Biochemist: The target is the HopJ type III effector protein: MSIRQSDVSALLNGLNKKAIEFNDVISFIDDFYRYAPAPFVNGMAHNAAGENEGSAKIFGFAKHHRLNQLDTLKLFGEHYQKVQATPKGVDHPNIRNFLHWGWQAFLMEKNPLTLRPSVDTSTL

The starting binder is a nanobody, numbered sequentially along its chain rather than by an antibody scheme: QGQLVESGGGLVQPGGSLRLSCADAGDGFSDYSMAWYRQAPGKERELVARIFSEGVIVYADFVKGRFTISRDNAKSTLYLQMNSLKPEDTAMYYCARIDKTIPSLRYWGQGTRVTVSA

Co-folded model of the target and the binder:
């Protein structure tokens, strides 16, 4: 099973229109990827394997699809909008750290997402 | 919670067409993302197509161009038009309602069998 850039673009457009919410993104990722917990560092936030599972899935997906900082933040949906509206807030530390530090302070040695297998029907 | 009932499966020759239907007796059909999945013998269940509550559509790579997902919110019914069927499309096809709060949770129908063979 593979995900095309047009499918990622459609997801991001739905998020921009607020037609798609954070849990929609997570369920979409779950349809295409198997999740195995893995640790990651995001700015000053240190995430143990299995901690902040939603963030792990968003960042793992964004790495697979080589998304830039802004598009990655958009995948957090309404939670990113909350962070934008509350610049002095302390909730959503993974979003706040990624907003400040981006990919340059991000370390995920093993991606927790593995693409699900699919049947290729195009060759017959 | 409500029951999903798939229909429209059957035996078809390669190149043929089928239209699957999924009636959803649950409340609030229009508020949910809906999807078709399939499972062939010895394989894990895989996404075929997803339609978000606001109408965004995503297809698995292997089916785009041949299949069309749609929904009729007035009839609380999900559809899958399947054209240019191949033997590799042989599987049980499942309708699912995707939970709005627990992203890993799906409410499954019983499935309808599609067999593509000469």
């Amino acid at each position: 099973m593979s995900i095309r850039q047009s499918d990622v673009s459609a997801l991001l457009n739905g998020l921009n229109k607020k037609a798609i919410e954070f849990n929609d993104v997570i369920s979409f990722i779950d349809d295409f990827y198997r999740y195995a917990p893995a640790p990651f560092v995001n700015g000053m936030a240190h995430n143990a394997a299995g901690e902040n599972e939603g963030s792990a899935k968003i960042f793992g997906f964004a790495k697979h699809h080589r998304l830039n900082q802004l598009d990655t933040l958009k995948l957090f949906g309404e939670h990113y909008q909350k962070v934008q509206a509350t610049p002095k807030g302390v909730d959503h530390p993974n979003i706040r750290n990624f907003l400040h530090w981006g990919w340059q302070a991000f370390l995920m040695e093993k991606n927790p997402l593995t693409l699900r297998p699919s049947v290729d029907t195009s060759t017959l | 919670q409500g029951q999903l009932v798939e229909s429209g499966g059957g035996l078809v020759q390669p190149g043929g067409s089928l239209r699957l239907s999924c009636a959803d007796a649950g409340d609030g059909f229009s508020d949910y993302s809906m999807a078709w999945y399939r499972q062939a013998p010895g394989k894990e269940r895989e996404l075929v197509a997803r339609i978000f509550s606001e109408g965004v559509i995503v297809y698995a790579d292997f089916v785009k161009g041949r299949f069309t997902i749609s929904r009729d919110n007035a009839k609380s019914t999900l559809y899958l038009q399947m054209n240019s069927l191949k033997p590799e499309d042989t599987a049980m096809y499942y309708c699912a309602r995707i939970d709005k709060t627990i992203p890993s949770l799906r409410y499954w129908g019983q499935g309808t069998r599609v067999t593509v063979s000469a």

Where do they meet?

Structural biologist: The structures and outcomes I describe are computed predictions, plausible but untested by experiment. The nanobody sits on a mostly helical surface, where the target's hydrophobic L11, I20, F28 and F32 lie beside its acidic D24 and D31. It reaches them with CDR2, CDR3 and part of its framework. Each mutant is compared with its parent, the best design up to that point.

Biochemist: With E54Y, is the binder predicted to become less sticky toward the target?

Structural biologist: No, about equally sticky, so the parent stays. This CDR2 glutamate rests against target A19. Tyrosine keeps that contact and also reaches I20, but the extra surface brings no clear benefit.

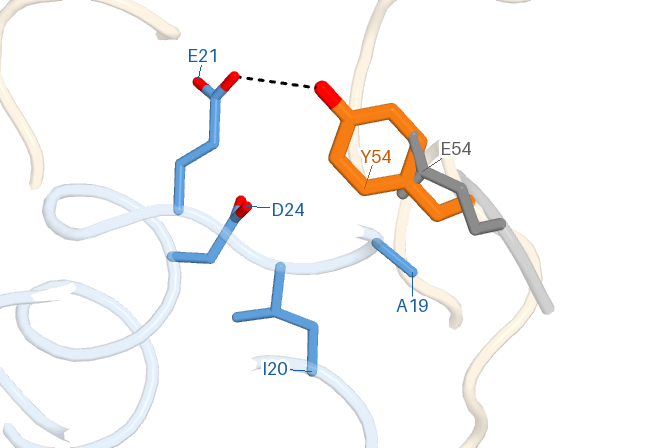
E54Y near target A19, I20, E21 and D24, with the old side chain gray, the new one orange and target residues blue. Dashes in these pictures mark polar contacts in a single prediction; the text follows the consensus of the predictions, so the two can differ.

Biochemist: Is R50S expected to increase affinity?

Structural biologist: No, a decrease is expected. R50 in CDR2 forms salt bridges with target D24 and D31 and a hydrogen bond to S27. The mutant cannot be placed reliably on the target, probably because a short, neutral serine cannot span the two acids.

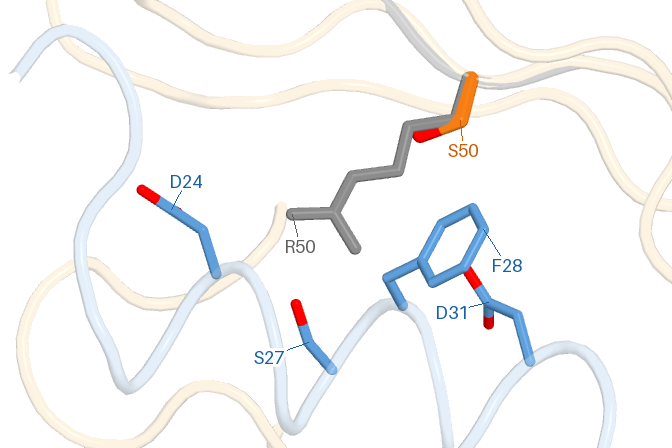
R50S laid onto the parent's pose, with target D24, S27, F28 and D31.

Biochemist: What's the likely effect of F52K?

Structural biologist: A predicted loss in binding. This CDR2 ring nestles against target L11, I20, D24 and F28. Lysine leaves the binding geometry uncertain; I suspect a flexible, charged chain is a poor substitute on this largely greasy patch, even with an acid nearby.

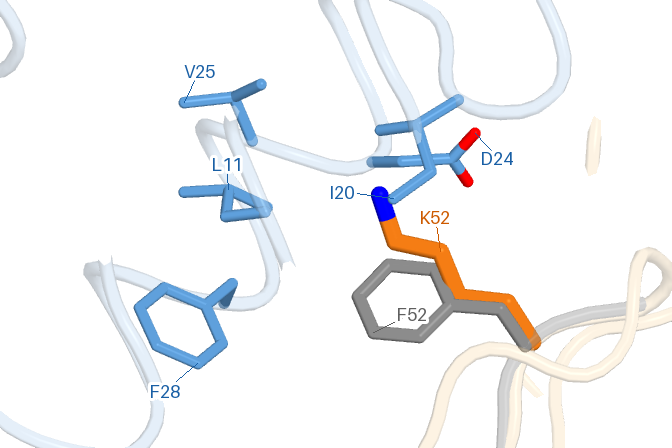
F52K laid onto the parent's pose, with target L11, I20, D24 and F28.

Biochemist: Does S104N outperform the parent at binding?

Structural biologist: No, it is predicted to underperform. S104 in CDR3 only grazes target D30. Asparagine may need more room than is available, but there is no dependable mutant complex to show that.

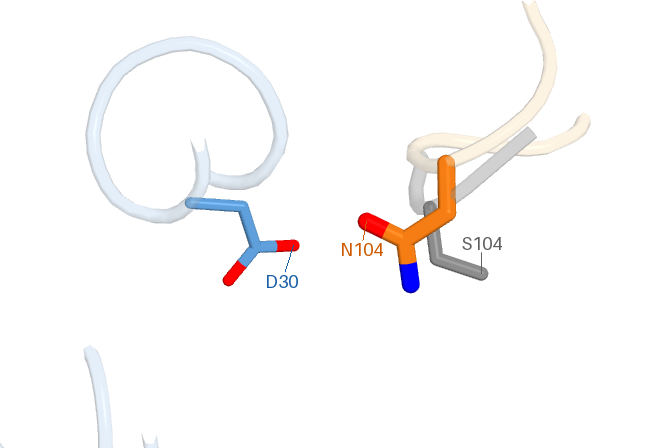
S104N beside target D30.

Biochemist: Does V56L make the binder less sticky?

Structural biologist: Yes, less sticky in the predictions. V56 in CDR2 leans on target I20. Leucine is also hydrophobic, but longer and branched farther out, so shape may matter here. Its own contacts remain uncertain.

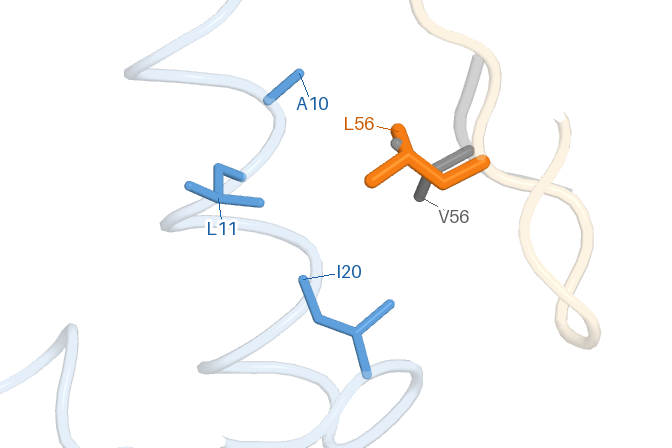
V56L with target A10, L11 and I20.

Biochemist: Should we expect higher affinity from S104D?

Structural biologist: No, lower affinity is expected, with no clear docking arrangement. Aspartate could repel target D30, which the serine just brushes. However, neutral asparagine also does worse, so size or the local loop shape is a more consistent explanation than charge alone.

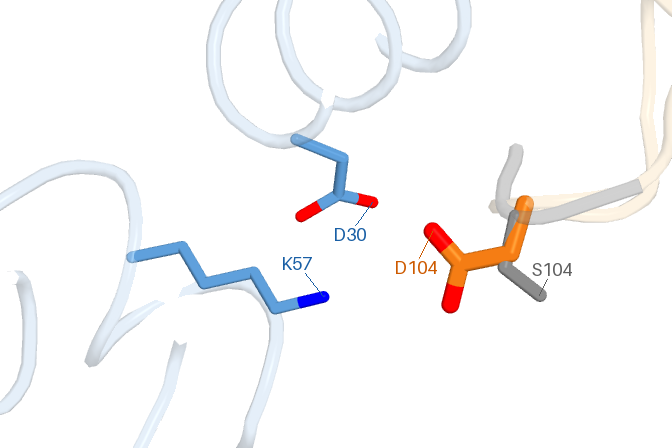
S104D with target D30 and K57.

Biochemist: What is P103H likely to do?

Structural biologist: It is predicted to weaken binding. This CDR3 proline lies against target N23, I26 and S27, and its ring restricts the backbone. Histidine removes that restraint and adds bulk, either of which might explain why the mutant has no convincing placement.

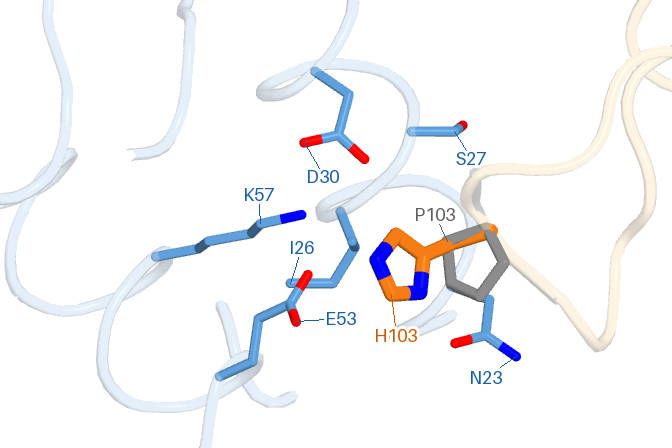
P103H with target N23, I26, S27 and nearby residues.

Biochemist: Does I102W bind better than the parent?

Structural biologist: Yes, it is predicted to, and it becomes the new parent. I102 in CDR3 has no consistent target contact, whereas tryptophan reaches target N23, I26, E53 and G54. The broad ring plausibly covers surface that isoleucine cannot. Its neighbours adjust too: binder K100 gains packing and a salt bridge with target D24, while binder P103 lets go of target N23, I26 and S27.

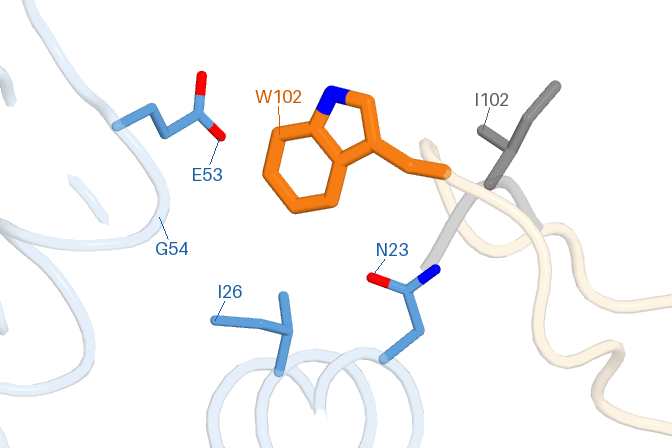
I102W with target N23, I26, E53 and G54.

Biochemist: With F52I, does the binder lose stickiness?

Structural biologist: Yes, it is modelled as less sticky. Isoleucine preserves hydrophobicity, but lacks the flat ring that meets target L11, I20, D24 and F28. The mutant's placement is unclear, though the result suggests that greasiness alone is insufficient.

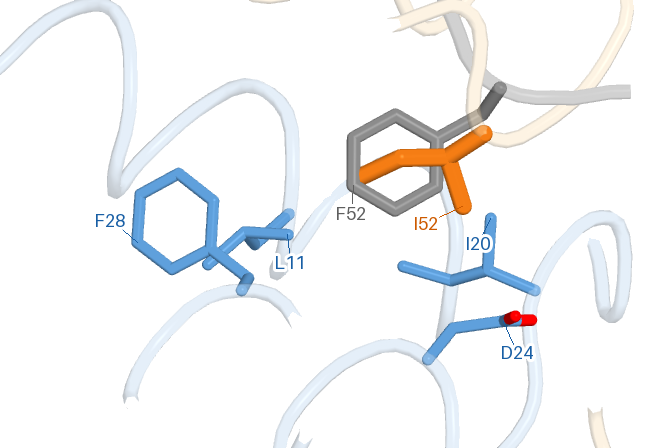
F52I with target L11, I20, D24 and F28.

Biochemist: Is F52N expected to raise affinity?

Structural biologist: No, a large drop is expected, and no trustworthy complex emerges. Asparagine gives up both the ring and its hydrophobic character against that same patch, which may be why it fares worse than isoleucine.

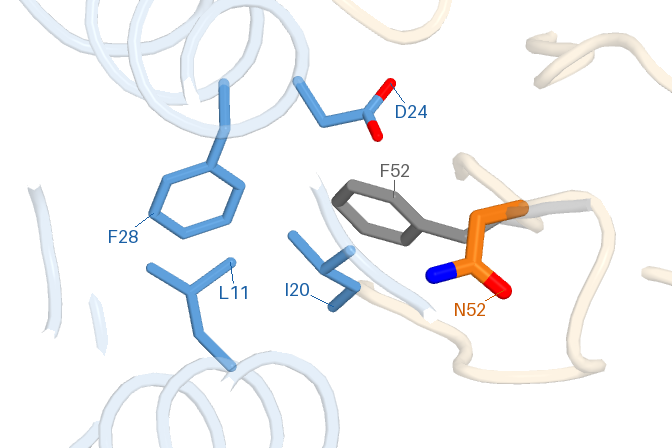
F52N laid onto the parent's pose, with target L11, I20, D24 and F28.

Biochemist: What's the likely effect of R106G?

Structural biologist: A large predicted loss in binding. R106 in CDR3 donates a hydrogen bond to the backbone of target S27 and pairs with D31. Glycine has no side chain for either job and may also loosen the loop. Where the mutant would sit is unresolved.

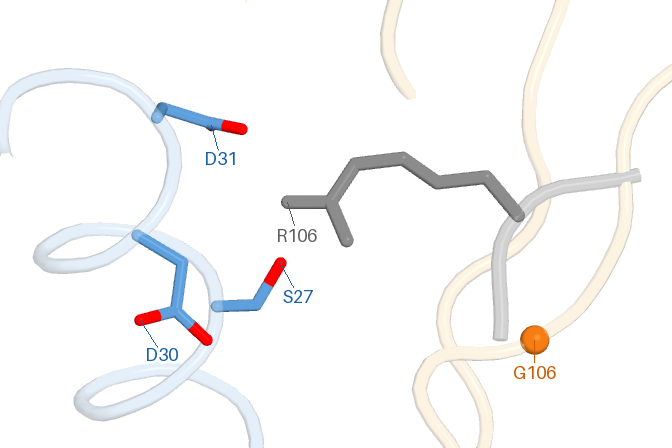
R106G with target S27, D30 and D31.

Biochemist: Does S33H outperform the parent?

Structural biologist: No, its computed binding is far worse. S33 in CDR1 makes only glancing contact with target D24. A histidine ring might crowd that acid, which binder R50 and K100 already engage, but without a reliable mutant structure this is conjecture.

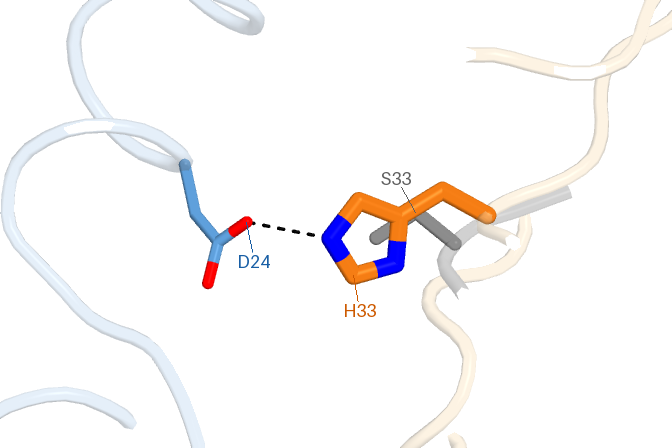
S33H beside target D24.

Biochemist: Is the V56S mutant less sticky?

Structural biologist: Yes, it is predicted to be much less sticky, with no settled position on the target. In the current parent, V56 touches target A10 and I20. Serine is probably too small and polar for them. Together with leucine's result, that suggests a snug, valine-sized space.

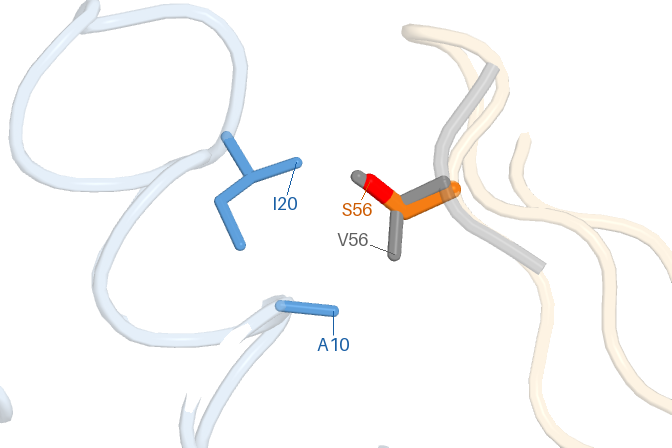
V56S with target A10 and I20.

Biochemist: Would you expect R106N to increase affinity?

Structural biologist: No, I'd expect a steep decrease. Asparagine can form hydrogen bonds, but lacks the length and charge that arginine uses at target S27 and D31. Its contacts cannot be assigned with confidence. Since glycine also fares badly, losing arginine's interactions is the simplest reading.

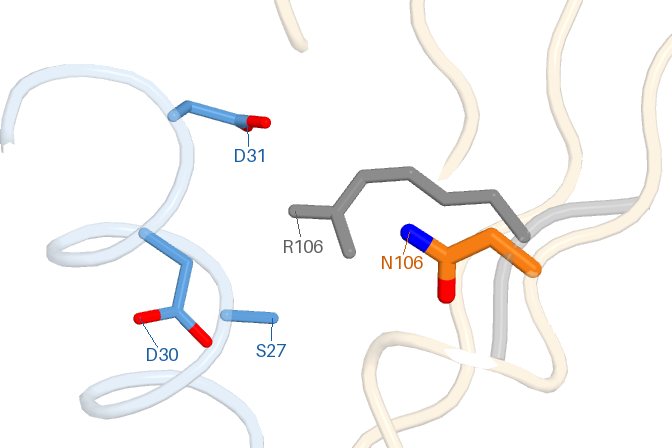
R106N laid onto the parent's pose, with target S27, D30 and D31.

Biochemist: How is E54K likely to affect binding?

Structural biologist: A gain is predicted, and the change joins I102W in the parent. Lysine touches target A19 just as glutamate does. Elsewhere, binder Y59 gains a backbone hydrogen bond to target D7, and binder E46 meets target M1. A positive charge may suit this acidic site, which would fit neutral tyrosine making little difference, but K54 itself shows no salt bridge.

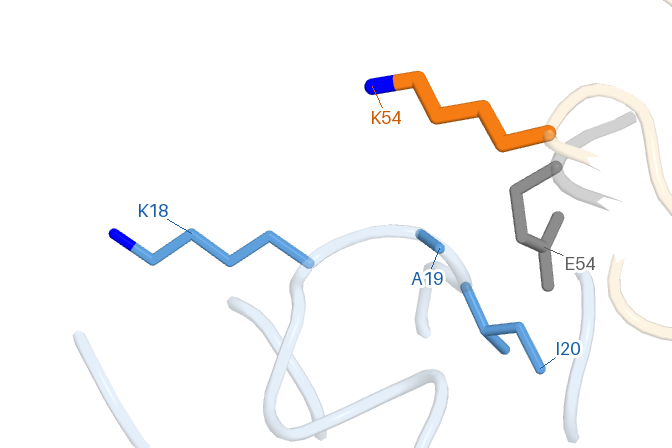
E54K with target K18, A19 and I20.

Biochemist: Does M34I beat the parent at binding?

Structural biologist: Yes, by a wide predicted margin, so it is carried forward too. Neither residue at this CDR1 position keeps up any contact with the target. Binder Y59 gains packing against target R4, while binder E46 loses target M1. Those shifts hardly explain so large an effect. This position usually faces the nanobody's core, so isoleucine may support the loops from within.

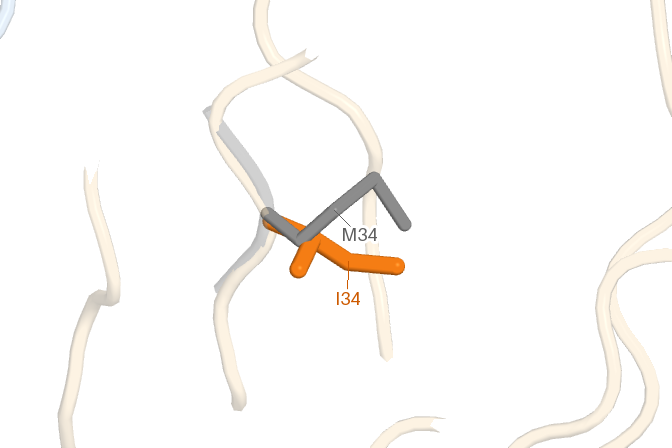
M34I, with no target residue close enough to be drawn.

Biochemist: And with L105K, does the binder become less sticky?

Structural biologist: Yes, less sticky as modelled, so leucine stays. Neither side chain at this CDR3 position engages the target consistently, yet the contacts around it change. Binder P103 returns to target N23, I26 and S27, while binder K100 loses its packing against target E21 and its salt bridge with D24. Binder Y59 also parts from target R4. Leucine may therefore help hold CDR3 in a favorable shape.

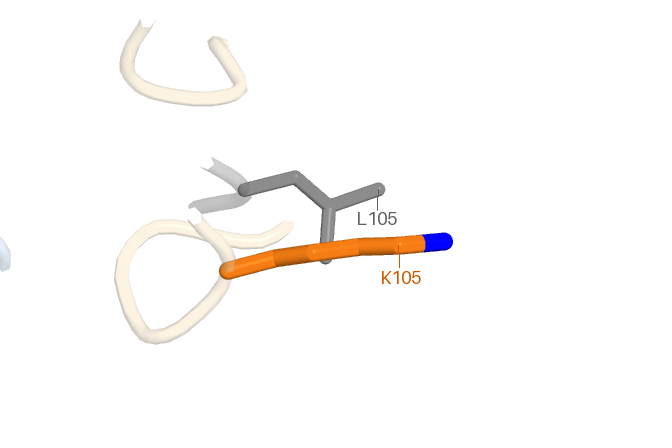
L105K, with no target residue near enough to appear.

Biochemist: Which design comes out best overall?

Structural biologist: I102W+E54K+M34I, which has a confidently modelled interface and is predicted to bind far better than the start: QGQLVESGGGLVQPGGSLRLSCADAGDGFSDYSIAWYRQAPGKERELVARIFSKGVIVYADFVKGRFTISRDNAKSTLYLQMNSLKPEDTAMYYCARIDKTWPSLRYWGQGTRVTVSA

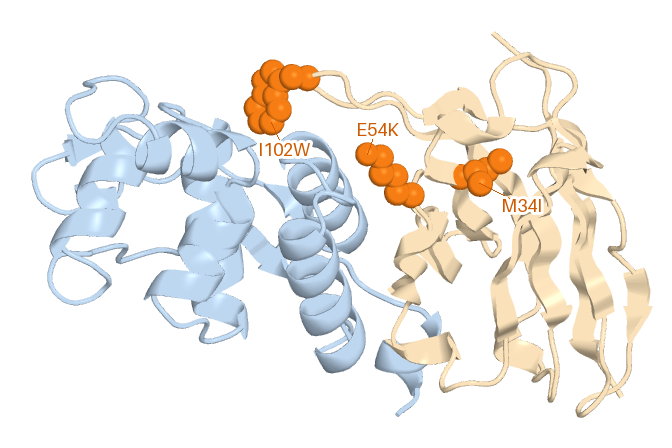
The whole final complex, with the target pale blue, the binder pale orange and the side chains of I102W+E54K+M34I as orange spheres.

Biochemist: So what does this target want from a binder?

Structural biologist: The predictions favor long, positive side chains facing its acids. Binder R50 spans target D24 and D31, binder R106 holds target D31 and the S27 backbone, and binder K100 pairs with target E21 and D24. They also favor well-fitted hydrophobic groups: binder F52 against target I20 and F28, a compact V56 against target A10 and I20, and a broad W102 over target I26, E53 and G54.

Around these, binder Y37 and L47 meet target D31, binder E44 pairs with target R34 and R116, and binder V58, Y59 and D61 contact the target's N-terminal stretch. These positions, like K100, are never varied, so their importance is inferred from contacts alone. Lysine at binder position 54, isoleucine at 34 and leucine at 105 are preferred for reasons that seem indirect.

The predictions argue against shortening the arginines at 50 and 106, replacing the ring at 52, making 56 longer or polar, putting histidine in place of P103, or enlarging the binder's small serines at 33 and 104.